# Editing an antibody Fv against a carboxymuconolactone decarboxylase-like protein

The target, a carboxymuconolactone decarboxylase-like domain-containing protein from Pseudomonadota: MTRLSLPDYDQLSTDQKRVYDDIAAGPRGSVRGPLAIWLNRPELADAAQNLGRYCRYDCSLPKKLRELAILTTARLWDAEFEWAAHVDHARDAGLSEDIIHALRNDQEVPLTTDAETVVYSVTQTLNTTRALPDDLYKQALDILGRDQLVDLIGLLGYYALISMTIKAFDIDPNELKTPKE

The starting antibody Fv: VH: DVQLQESGPSLVKPSQTLSLTCSVTGDSILRKPWSWIRKFPGNRLEYMGFVRISGKAFYNPSLKSRISITRDTSKNQYYLDLNSVTTEDTATYYCANRNLKYWGQGTLVTVSA VL: DIVLTQSPATLSVTPGNSVSLSCRASQSIYRALHWYQQKSHESPRLLIKYATESLSGIPSRFSGSGSGTDFTLSINSVETEDFGMYFCQQAFDRNLTFGGGTKLEIK

The predicted pose of the binder on its target:
Amino acid sequence: MTRLSLPDYDQLSTDQKRVYDDIAAGPRGSVRGPLAIWLNRPELADAAQNLGRYCRYDCSLPKKLRELAILTTARLWDAEFEWAAHVDHARDAGLSEDIIHALRNDQEVPLTTDAETVVYSVTQTLNTTRALPDDLYKQALDILGRDQLVDLIGLLGYYALISMTIKAFDIDPNELKTPKE
Amino acid sequence: DVQLQESGPSLVKPSQTLSLTCSVTGDSILRKPWSWIRKFPGNRLEYMGFVRISGKAFYNPSLKSRISITRDTSKNQYYLDLNSVTTEDTATYYCANRNLKYWGQGTLVTVSA
Amino acid sequence: DIVLTQSPATLSVTPGNSVSLSCRASQSIYRALHWYQQKSHESPRLLIKYATESLSGIPSRFSGSGSGTDFTLSINSVETEDFGMYFCQQAFDRNLTFGGGTKLEIK
Repeated sequence: MTRLSLPDYDQLSTDQKRVYDDIAAGPRGSVRGPLAIWLNRPELADAAQNLGRYCRYDCSLPKKLRELAILTTARLWDAEFEWAAHVDHARDAGLSEDIIHALRNDQEVPLTTDAETVVYSVTQTLNTTRALPDDLYKQALDILGRDQLVDLIGLLGYYALISMTIKAFDIDPNELKTPKE
Repeated sequence: DVQLQESGPSLVKPSQTLSLTCSVTGDSILRKPWSWIRKFPGNRLEYMGFVRISGKAFYNPSLKSRISITRDTSKNQYYLDLNSVTTEDTATYYCANRNLKYWGQGTLVTVSA
Repeated sequence: DIVLTQSPATLSVTPGNSVSLSCRASQSIYRALHWYQQKSHESPRLLIKYATESLSGIPSRFSGSGSGTDFTLSINSVETEDFGMYFCQQAFDRNLTFGGGTKLEIK
């Protein structure tokens, strides 16, 4: 059960309505989960949702690799809302069912490309050790290039913020009204 | 390389709790999931469960609430507790990583009066 | 639970001959099927992961094939060191399950 709820739209302040409407009119189409929590502080919500829009829709990292990083982060944090929100996006982006099931079940992930391997390894390493060893950094730079590597780190930071919000407020994956796996 | 070693009693009386320790060297248990498996007489292998990197555990439904898998990251050890054992729990118990690539040597635990 | 059915239960072979061991899953597990060898008084040894991928150090005479529900471990020209138990294991579900095993023995 989520620890903090968003008030009804009619009860929102002028600034909350402005940010609500911006999110709803954008590519997300709705305000739910972490976005709803952040709206209790509209300046935070505005800043965070703009970073998220870039990371989800406009960054240089290919969509399949974004979704791999997002699902990996969701498993590392036990963030069920994040998993539920993204698993179908990952399928649509072409992430194989073998990879998705391995992530879900804490199994060795049967990665097929060097880019997948690097994205997974950077995500795992930063989230678990809070450092990036020189050899992995050089490999990541070689395989992804500067722009994608910087965008990967930005996306990881955004989804750490998402994950912390989900855990701190016990955000219920059933708020998506999607069956849970 | 990663090495795992089981330790604990070889004989446990019925109705008692079976408690085993897995000591891990060559890797940190904090950042990876770790498993327990047992092999019954007659060569049947049963996956018992694992502890996730979060510290939460998954348990085989057939063991219901009898099983507990915990860890002590300061000792780089993780543990199996199996409550209310019967002679049917006599088996060789193995610790392993989640992917079942690295296994301990196994320890035979006999449950008898 | 996903049930894995191994056949035959026992396979007698003269060294030098080739054999195939079967594992059938009760539902599609895609390629999330692993093969293990266990000799007497030893821990299980992972031979093949994800149906076809041999681990480093596994002799080339071992190979895996299949996907979905039907899987095969093949041993070309069995050597005396290959005798023992062989298990399949699915890694598709959170609760891992094993087949009943195939005993490979000298004929």

The site centres on a target loop containing Asp106, Gln107, Glu108 and Pro110, together with the preceding helix, which carries Glu97, Asp98, His101, Arg104 and Asn105. Target Arg75, Leu76, Asp78, Thr128 and Thr129 form a flank facing the heavy chain. Residues are numbered sequentially along each chain, not by an antibody scheme.

All structures and outcomes here are computed rather than measured, and each effect comes from comparing predicted interfaces. Every variant is built on the working design, the best so far, and judged against it.

## Heavy-chain L30I and light-chain Y30R

What happens with isoleucine in CDR-H1 and arginine in place of a CDR-L1 tyrosine?

Prediction: The variant comes out ahead, and both edits are carried forward. Light-chain Tyr30 rests against target Glu97, whereas Arg30 forms a salt bridge with target Asp98. Heavy-chain position 30 has no consistent contact before or after. A positive charge facing this acidic end of the helix is the likelier cause, although the edits are not tested separately.

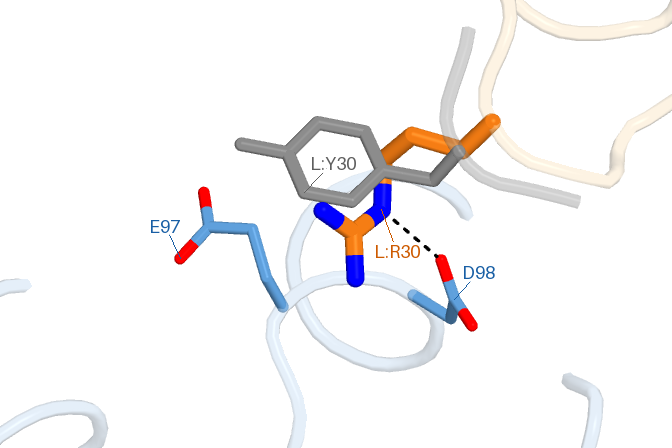
Light-chain Y30R near Glu97 and Asp98, with the old side chain gray, the new one orange and target residues blue. Only one of the repeated predictions is pictured each time, with dashes for its possible hydrogen bonds; the description keeps to bonds found in a majority of the models.

## Heavy-chain R31P, R52H and N99E, and light-chain Y50F

How does the design respond to replacing two arginines, adding a glutamate and removing a tyrosine hydroxyl?

Prediction: It falls behind, and the edits are dropped. Heavy-chain His52 keeps a hydrogen bond to the backbone of target Arg75 but lacks arginine's salt bridges to Asp78 and Asp106. Heavy-chain Pro31 loses contact with target Thr129. Neither heavy-chain Glu99 nor light-chain Phe50 retains its predecessor's hydrogen bond to the target Glu108 backbone. Any of these losses could contribute.

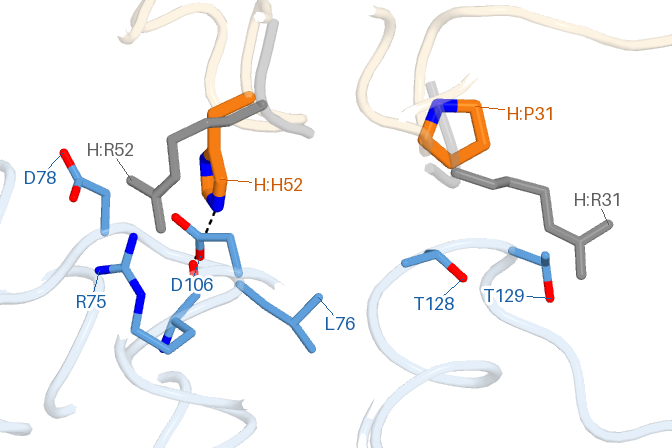
Heavy-chain R52H and R31P with target Arg75, Asp78, Asp106, Thr128 and Thr129.

## Heavy-chain F50M and R98I, and light-chain R31F and R94W

What if three arginines become hydrophobic residues and a phenylalanine becomes methionine?

Prediction: This variant lands far behind. It cannot be placed reliably on the target, so its contacts are unknown. In the working design, heavy-chain Phe50 and Arg98 and light-chain Arg94 converge on target Asp106, while light-chain Arg31 pairs with target Asp98. Removing so much positive charge probably suits this acidic surface poorly.

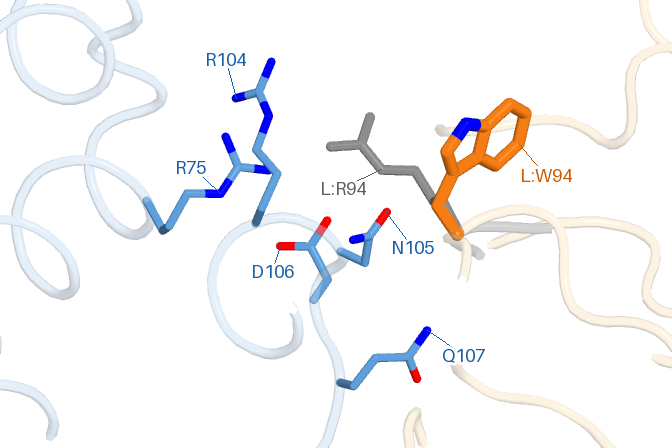
Light-chain R94W, laid onto the working design's pose, with target Arg75 and Arg104 to Gln107.

## Light-chain R30L and Y50V

What do aliphatic side chains do at these CDR-L1 and CDR-L2 positions?

Prediction: They put the variant far behind, with no dependable binding arrangement. Leucine cannot reproduce the Arg30 salt bridge to target Asp98. Valine lacks the hydroxyl and ring of Tyr50, which hydrogen-bonds to the target Glu108 backbone and lies against Pro110. Either change may be responsible.

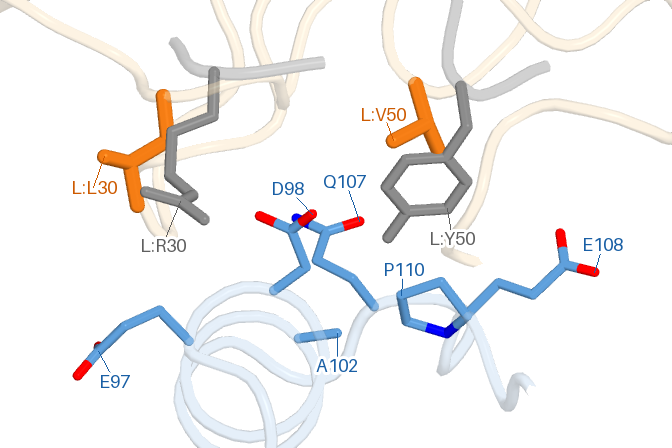
Light-chain R30L and Y50V with target Glu97, Asp98, Glu108 and Pro110.

## Heavy-chain R98D and light-chain Y50M

What follows from reversing a CDR-H3 charge while placing methionine in CDR-L2?

Prediction: The pair comes out far behind, and its position on the target is uncertain. Heavy-chain Arg98 hydrogen-bonds to the backbone of target Asn105 and Asp106. Aspartate cannot donate such bonds and may be repelled by the acidic loop. Methionine likewise cannot supply tyrosine's bond to target Glu108.

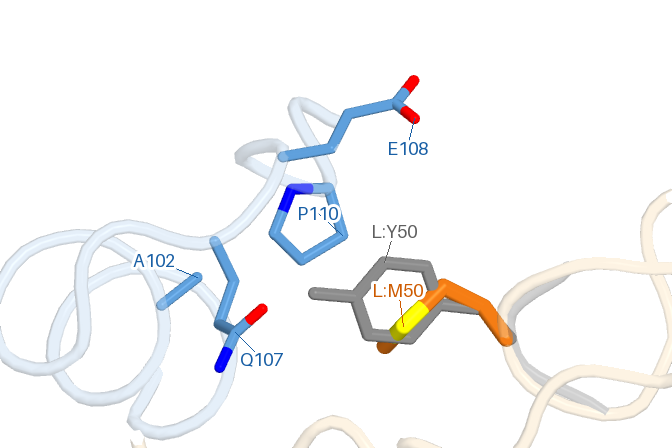
Light-chain Y50M, laid onto the working design's pose, with target Ala102, Gln107, Glu108 and Pro110.

## Heavy-chain R98T and light-chain D93R

What if CDR-H3 gives up an arginine and CDR-L3 acquires one?

Prediction: The result is far behind the working design. Heavy-chain Thr98 only grazes the target loop, without arginine's bonds to the Asn105 and Asp106 backbone. Light-chain positions 93 and 91 also lose their backbone hydrogen bonds to target Gln107. The variant is more positive overall, which suggests that placement matters more than net charge.

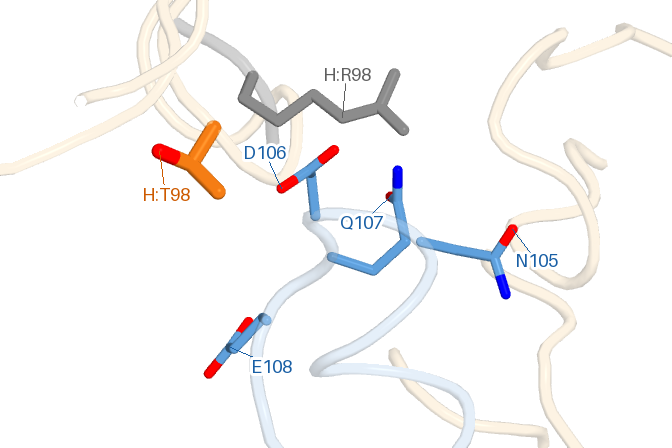
Heavy-chain R98T with target Asn105, Asp106, Gln107 and Glu108.

## Heavy-chain K56N

How does asparagine compare with lysine at this CDR-H2 position?

Prediction: Asparagine comes out far behind, so lysine stays. Both residues merely brush target Asp78, and the local contacts do not explain so large an effect. Farther away, light-chain Ala91 and Asp93 lose hydrogen bonds to target Gln107, and light-chain Arg94 loses its bond to target Arg104, perhaps reflecting a shift of the whole Fv.

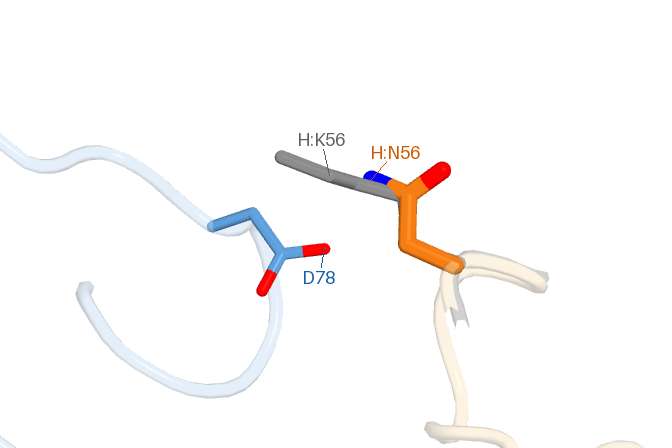
Heavy-chain K56N with target Asp78.

## Light-chain L96N

What happens when a CDR-L3 leucine becomes a polar residue of similar size?

Prediction: The variant moves ahead and becomes the working design. Leucine hardly reaches target Gln107, but asparagine hydrogen-bonds to it. Light-chain Arg94 also settles against target Asn105. The gain belongs to this single edit, probably because an amide offers glutamine a polar partner where leucine cannot.

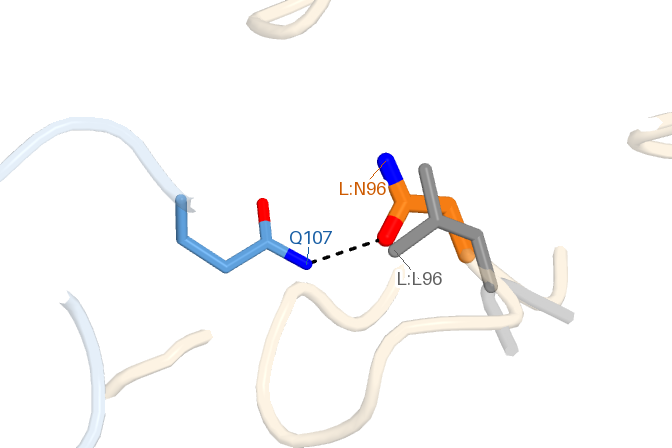
Light-chain L96N with target Gln107.

## Heavy-chain R52H

What does histidine do at this CDR-H2 position when introduced alone?

Prediction: The two designs finish about level, and arginine is kept. Arg52 forms salt bridges with target Asp78 and Asp106 but sits near the positive target Arg75. Histidine instead hydrogen-bonds to the Arg75 backbone and rests against Asp106, while heavy-chain Ile53 gains contact with target Leu76. New contacts and reduced repulsion plausibly offset the lost salt bridges.

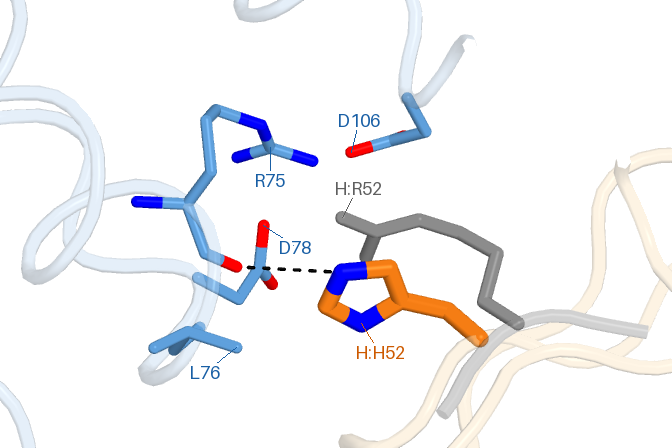
Heavy-chain R52H with target Arg75, Leu76, Asp78 and Asp106.

## Heavy-chain F50L and I53L

How does the design fare with leucine at both of these CDR-H2 positions?

Prediction: It comes out behind. Phe50 lies against target Asp106, a contact that leucine does not maintain, while position 53 stays at the fringe of target Leu76. Hydrogen bonds from heavy-chain Arg98 to target Asn105 and from light-chain Ala91 to target Gln107 also disappear. The aromatic ring may help seat the target loop, though its role is not isolated.

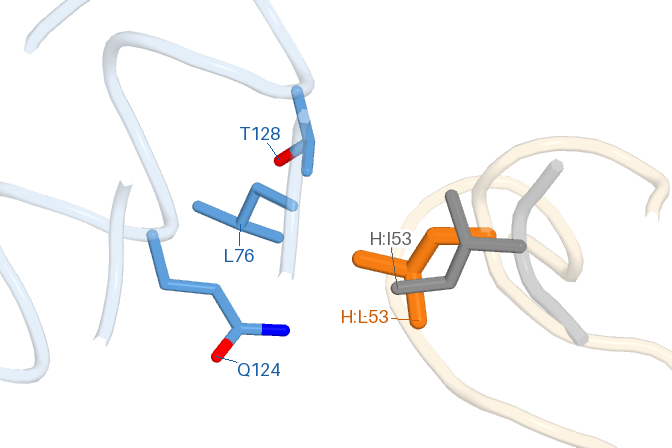
Heavy-chain I53L with target Leu76, Gln124 and Thr128.

## Heavy-chain R52M

What if this arginine becomes a flexible, uncharged methionine?

Prediction: Methionine leaves the variant behind. The salt bridges to target Asp78 and Asp106 vanish, and only a glancing contact with Asp106 remains. Since histidine holds level here, the position seems to need polar interactions more than a positive charge as such.

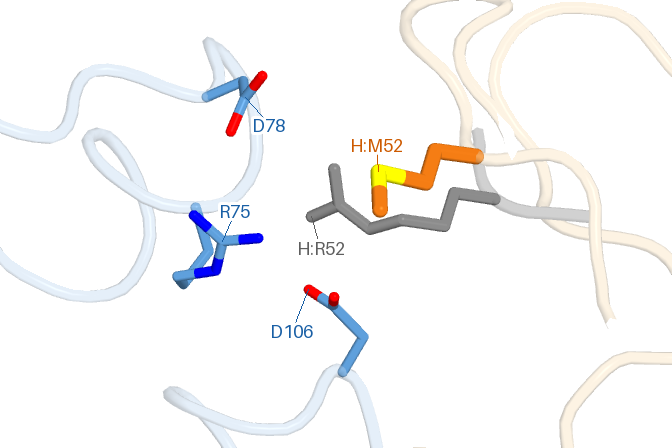
Heavy-chain R52M with target Arg75, Asp78 and Asp106.

## Heavy-chain N99D and light-chain D93G

What comes of adding an aspartate to CDR-H3 and replacing one in CDR-L3 with glycine?

Prediction: Together the edits fall behind. Heavy-chain Asn99 rests against target Glu108; aspartate adds a hydrogen bond to that residue's backbone but brings like charges together. Light-chain Gly93 loses the backbone hydrogen bond that Asp93 makes to target Gln107. Repulsion, a looser CDR-L3 or both could account for the result.

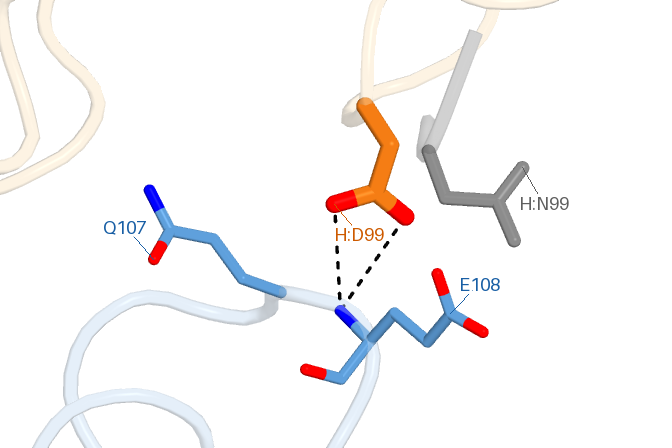
Heavy-chain N99D with target Gln107 and Glu108.

## Light-chain R30K

How does lysine compare with arginine at this CDR-L1 position?

Prediction: Lysine comes out behind. Despite its matching charge, it only skims target Glu97 and Asp98, and the salt bridge to Asp98 is lost. Light-chain Tyr50 also loses its packing against target Pro110. Arginine's longer reach and broad guanidinium group appear to matter here.

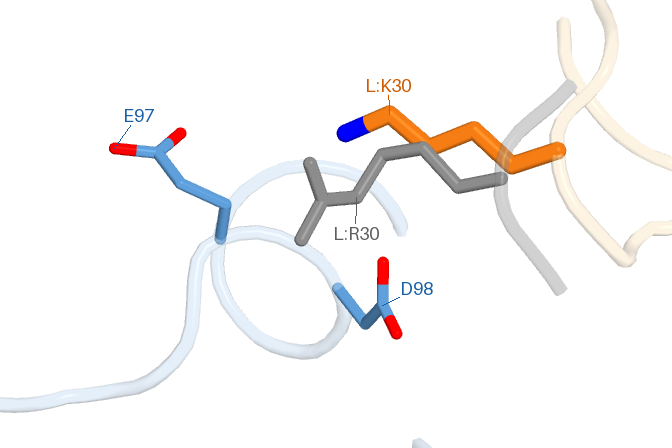
Light-chain R30K with target Glu97 and Asp98.

## Light-chain K49W and Y50F

What happens when a framework lysine becomes tryptophan and the adjacent tyrosine becomes phenylalanine?

Prediction: The variant drops far behind. Both new rings lie against target Glu108, but the Lys49 salt bridge to it and the Tyr50 hydrogen bond to its backbone are gone. Packing apparently cannot replace these polar contacts, although each edit's share is unknown.

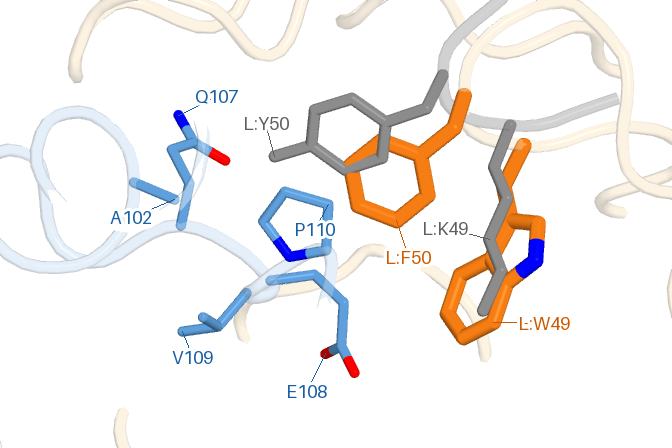
Light-chain K49W and Y50F with target Ala102 and Gln107 to Pro110.

## Heavy-chain R31A and light-chain E53T, F92Y and R94K

What do smaller residues in CDR-H1 and CDR-L2 do alongside two conservative CDR-L3 edits?

Prediction: This combination comes out ahead, and all four edits join the working design. Heavy-chain Ala31 touches target Thr128 where arginine touches Thr129. Light-chain Lys94 keeps the salt bridge to target Asp106 but gives up a hydrogen bond to the Arg104 backbone. Light-chain Tyr92 preserves phenylalanine's contacts with target His101 and Asn105, and light-chain position 53 has no stable contact either way. The contacts do not explain the gain, and no single edit can be credited.

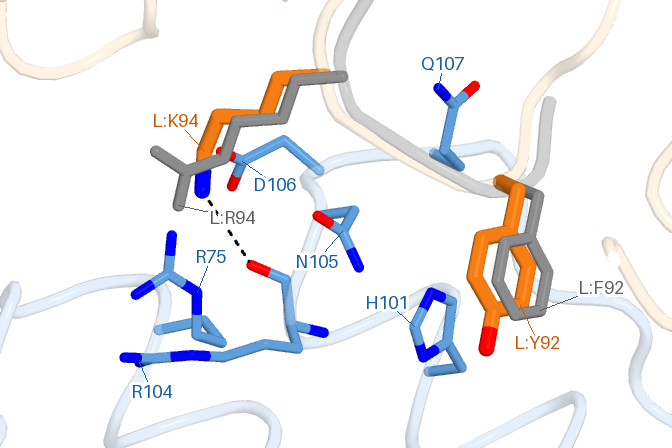
Light-chain R94K and F92Y with target Arg75, His101 and Arg104 to Gln107.

## Heavy-chain S28L

What if a CDR-H1 serine becomes leucine?

Prediction: The outcome is roughly a tie, and serine stays. Serine has no lasting target contact, and leucine just reaches target Thr129, probably too lightly to matter. Light-chain Lys94 loses its salt bridge to target Asp106 without a clear net cost.

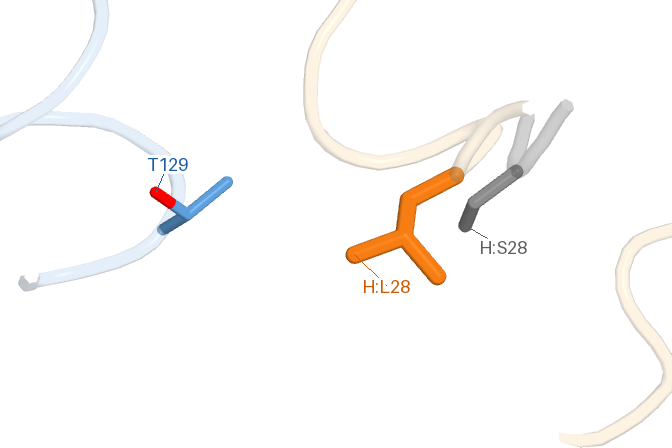
Heavy-chain S28L with target Thr129.

## The final design

The best design overall: VH: DVQLQESGPSLVKPSQTLSLTCSVTGDSIIAKPWSWIRKFPGNRLEYMGFVRISGKAFYNPSLKSRISITRDTSKNQYYLDLNSVTTEDTATYYCANRNLKYWGQGTLVTVSA VL: DIVLTQSPATLSVTPGNSVSLSCRASQSIRRALHWYQQKSHESPRLLIKYATTSLSGIPSRFSGSGSGTDFTLSINSVETEDFGMYFCQQAYDKNNTFGGGTKLEIK

It carries heavy-chain L30I and R31A with light-chain Y30R, E53T, F92Y, R94K and L96N. It comes out far ahead of the start in the prediction, and its interface is modelled with confidence.

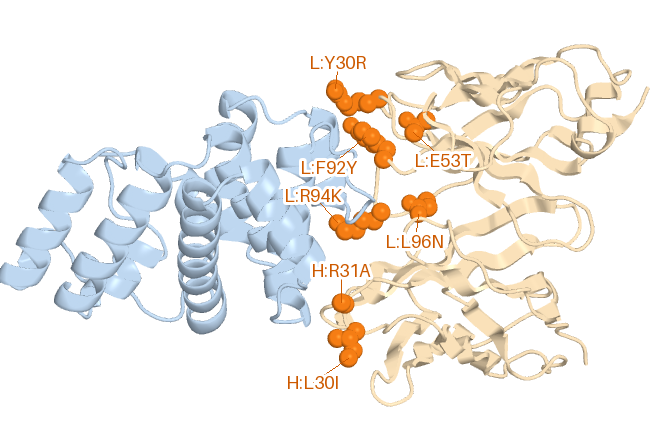
The final complex, with the target pale blue, the binder pale orange and side chains that differ from the start as orange spheres.

## What does this target want from a binder?

The predictions favor well-placed polar partners along target Asn105 to Glu108. Heavy-chain Arg98 bonds to the backbone there, while heavy-chain Phe50 and light-chain Lys94 meet target Asp106. Target Gln107 favors an amide over leucine at light-chain position 96 and also bonds to the CDR-L3 backbone. Target Glu108 is held by light-chain Lys49 and Tyr50 and by the neutral heavy-chain Asn99.

On the helix, the predictions favor arginine over lysine at light-chain position 30, which joins light-chain Arg31 at target Asp98, while an aromatic ring at light-chain position 92 covers target His101. On the heavy-chain side, they favor arginine or histidine over methionine at position 52, and lysine over asparagine at position 56.

The changes to avoid are those that trade salt bridges and hydrogen bonds for hydrophobic side chains, or bring new acidic residues up to the acidic loop. Every variant that replaces heavy-chain Arg98 or light-chain Tyr50 falls behind, though always alongside other edits, so the predictions favor keeping both.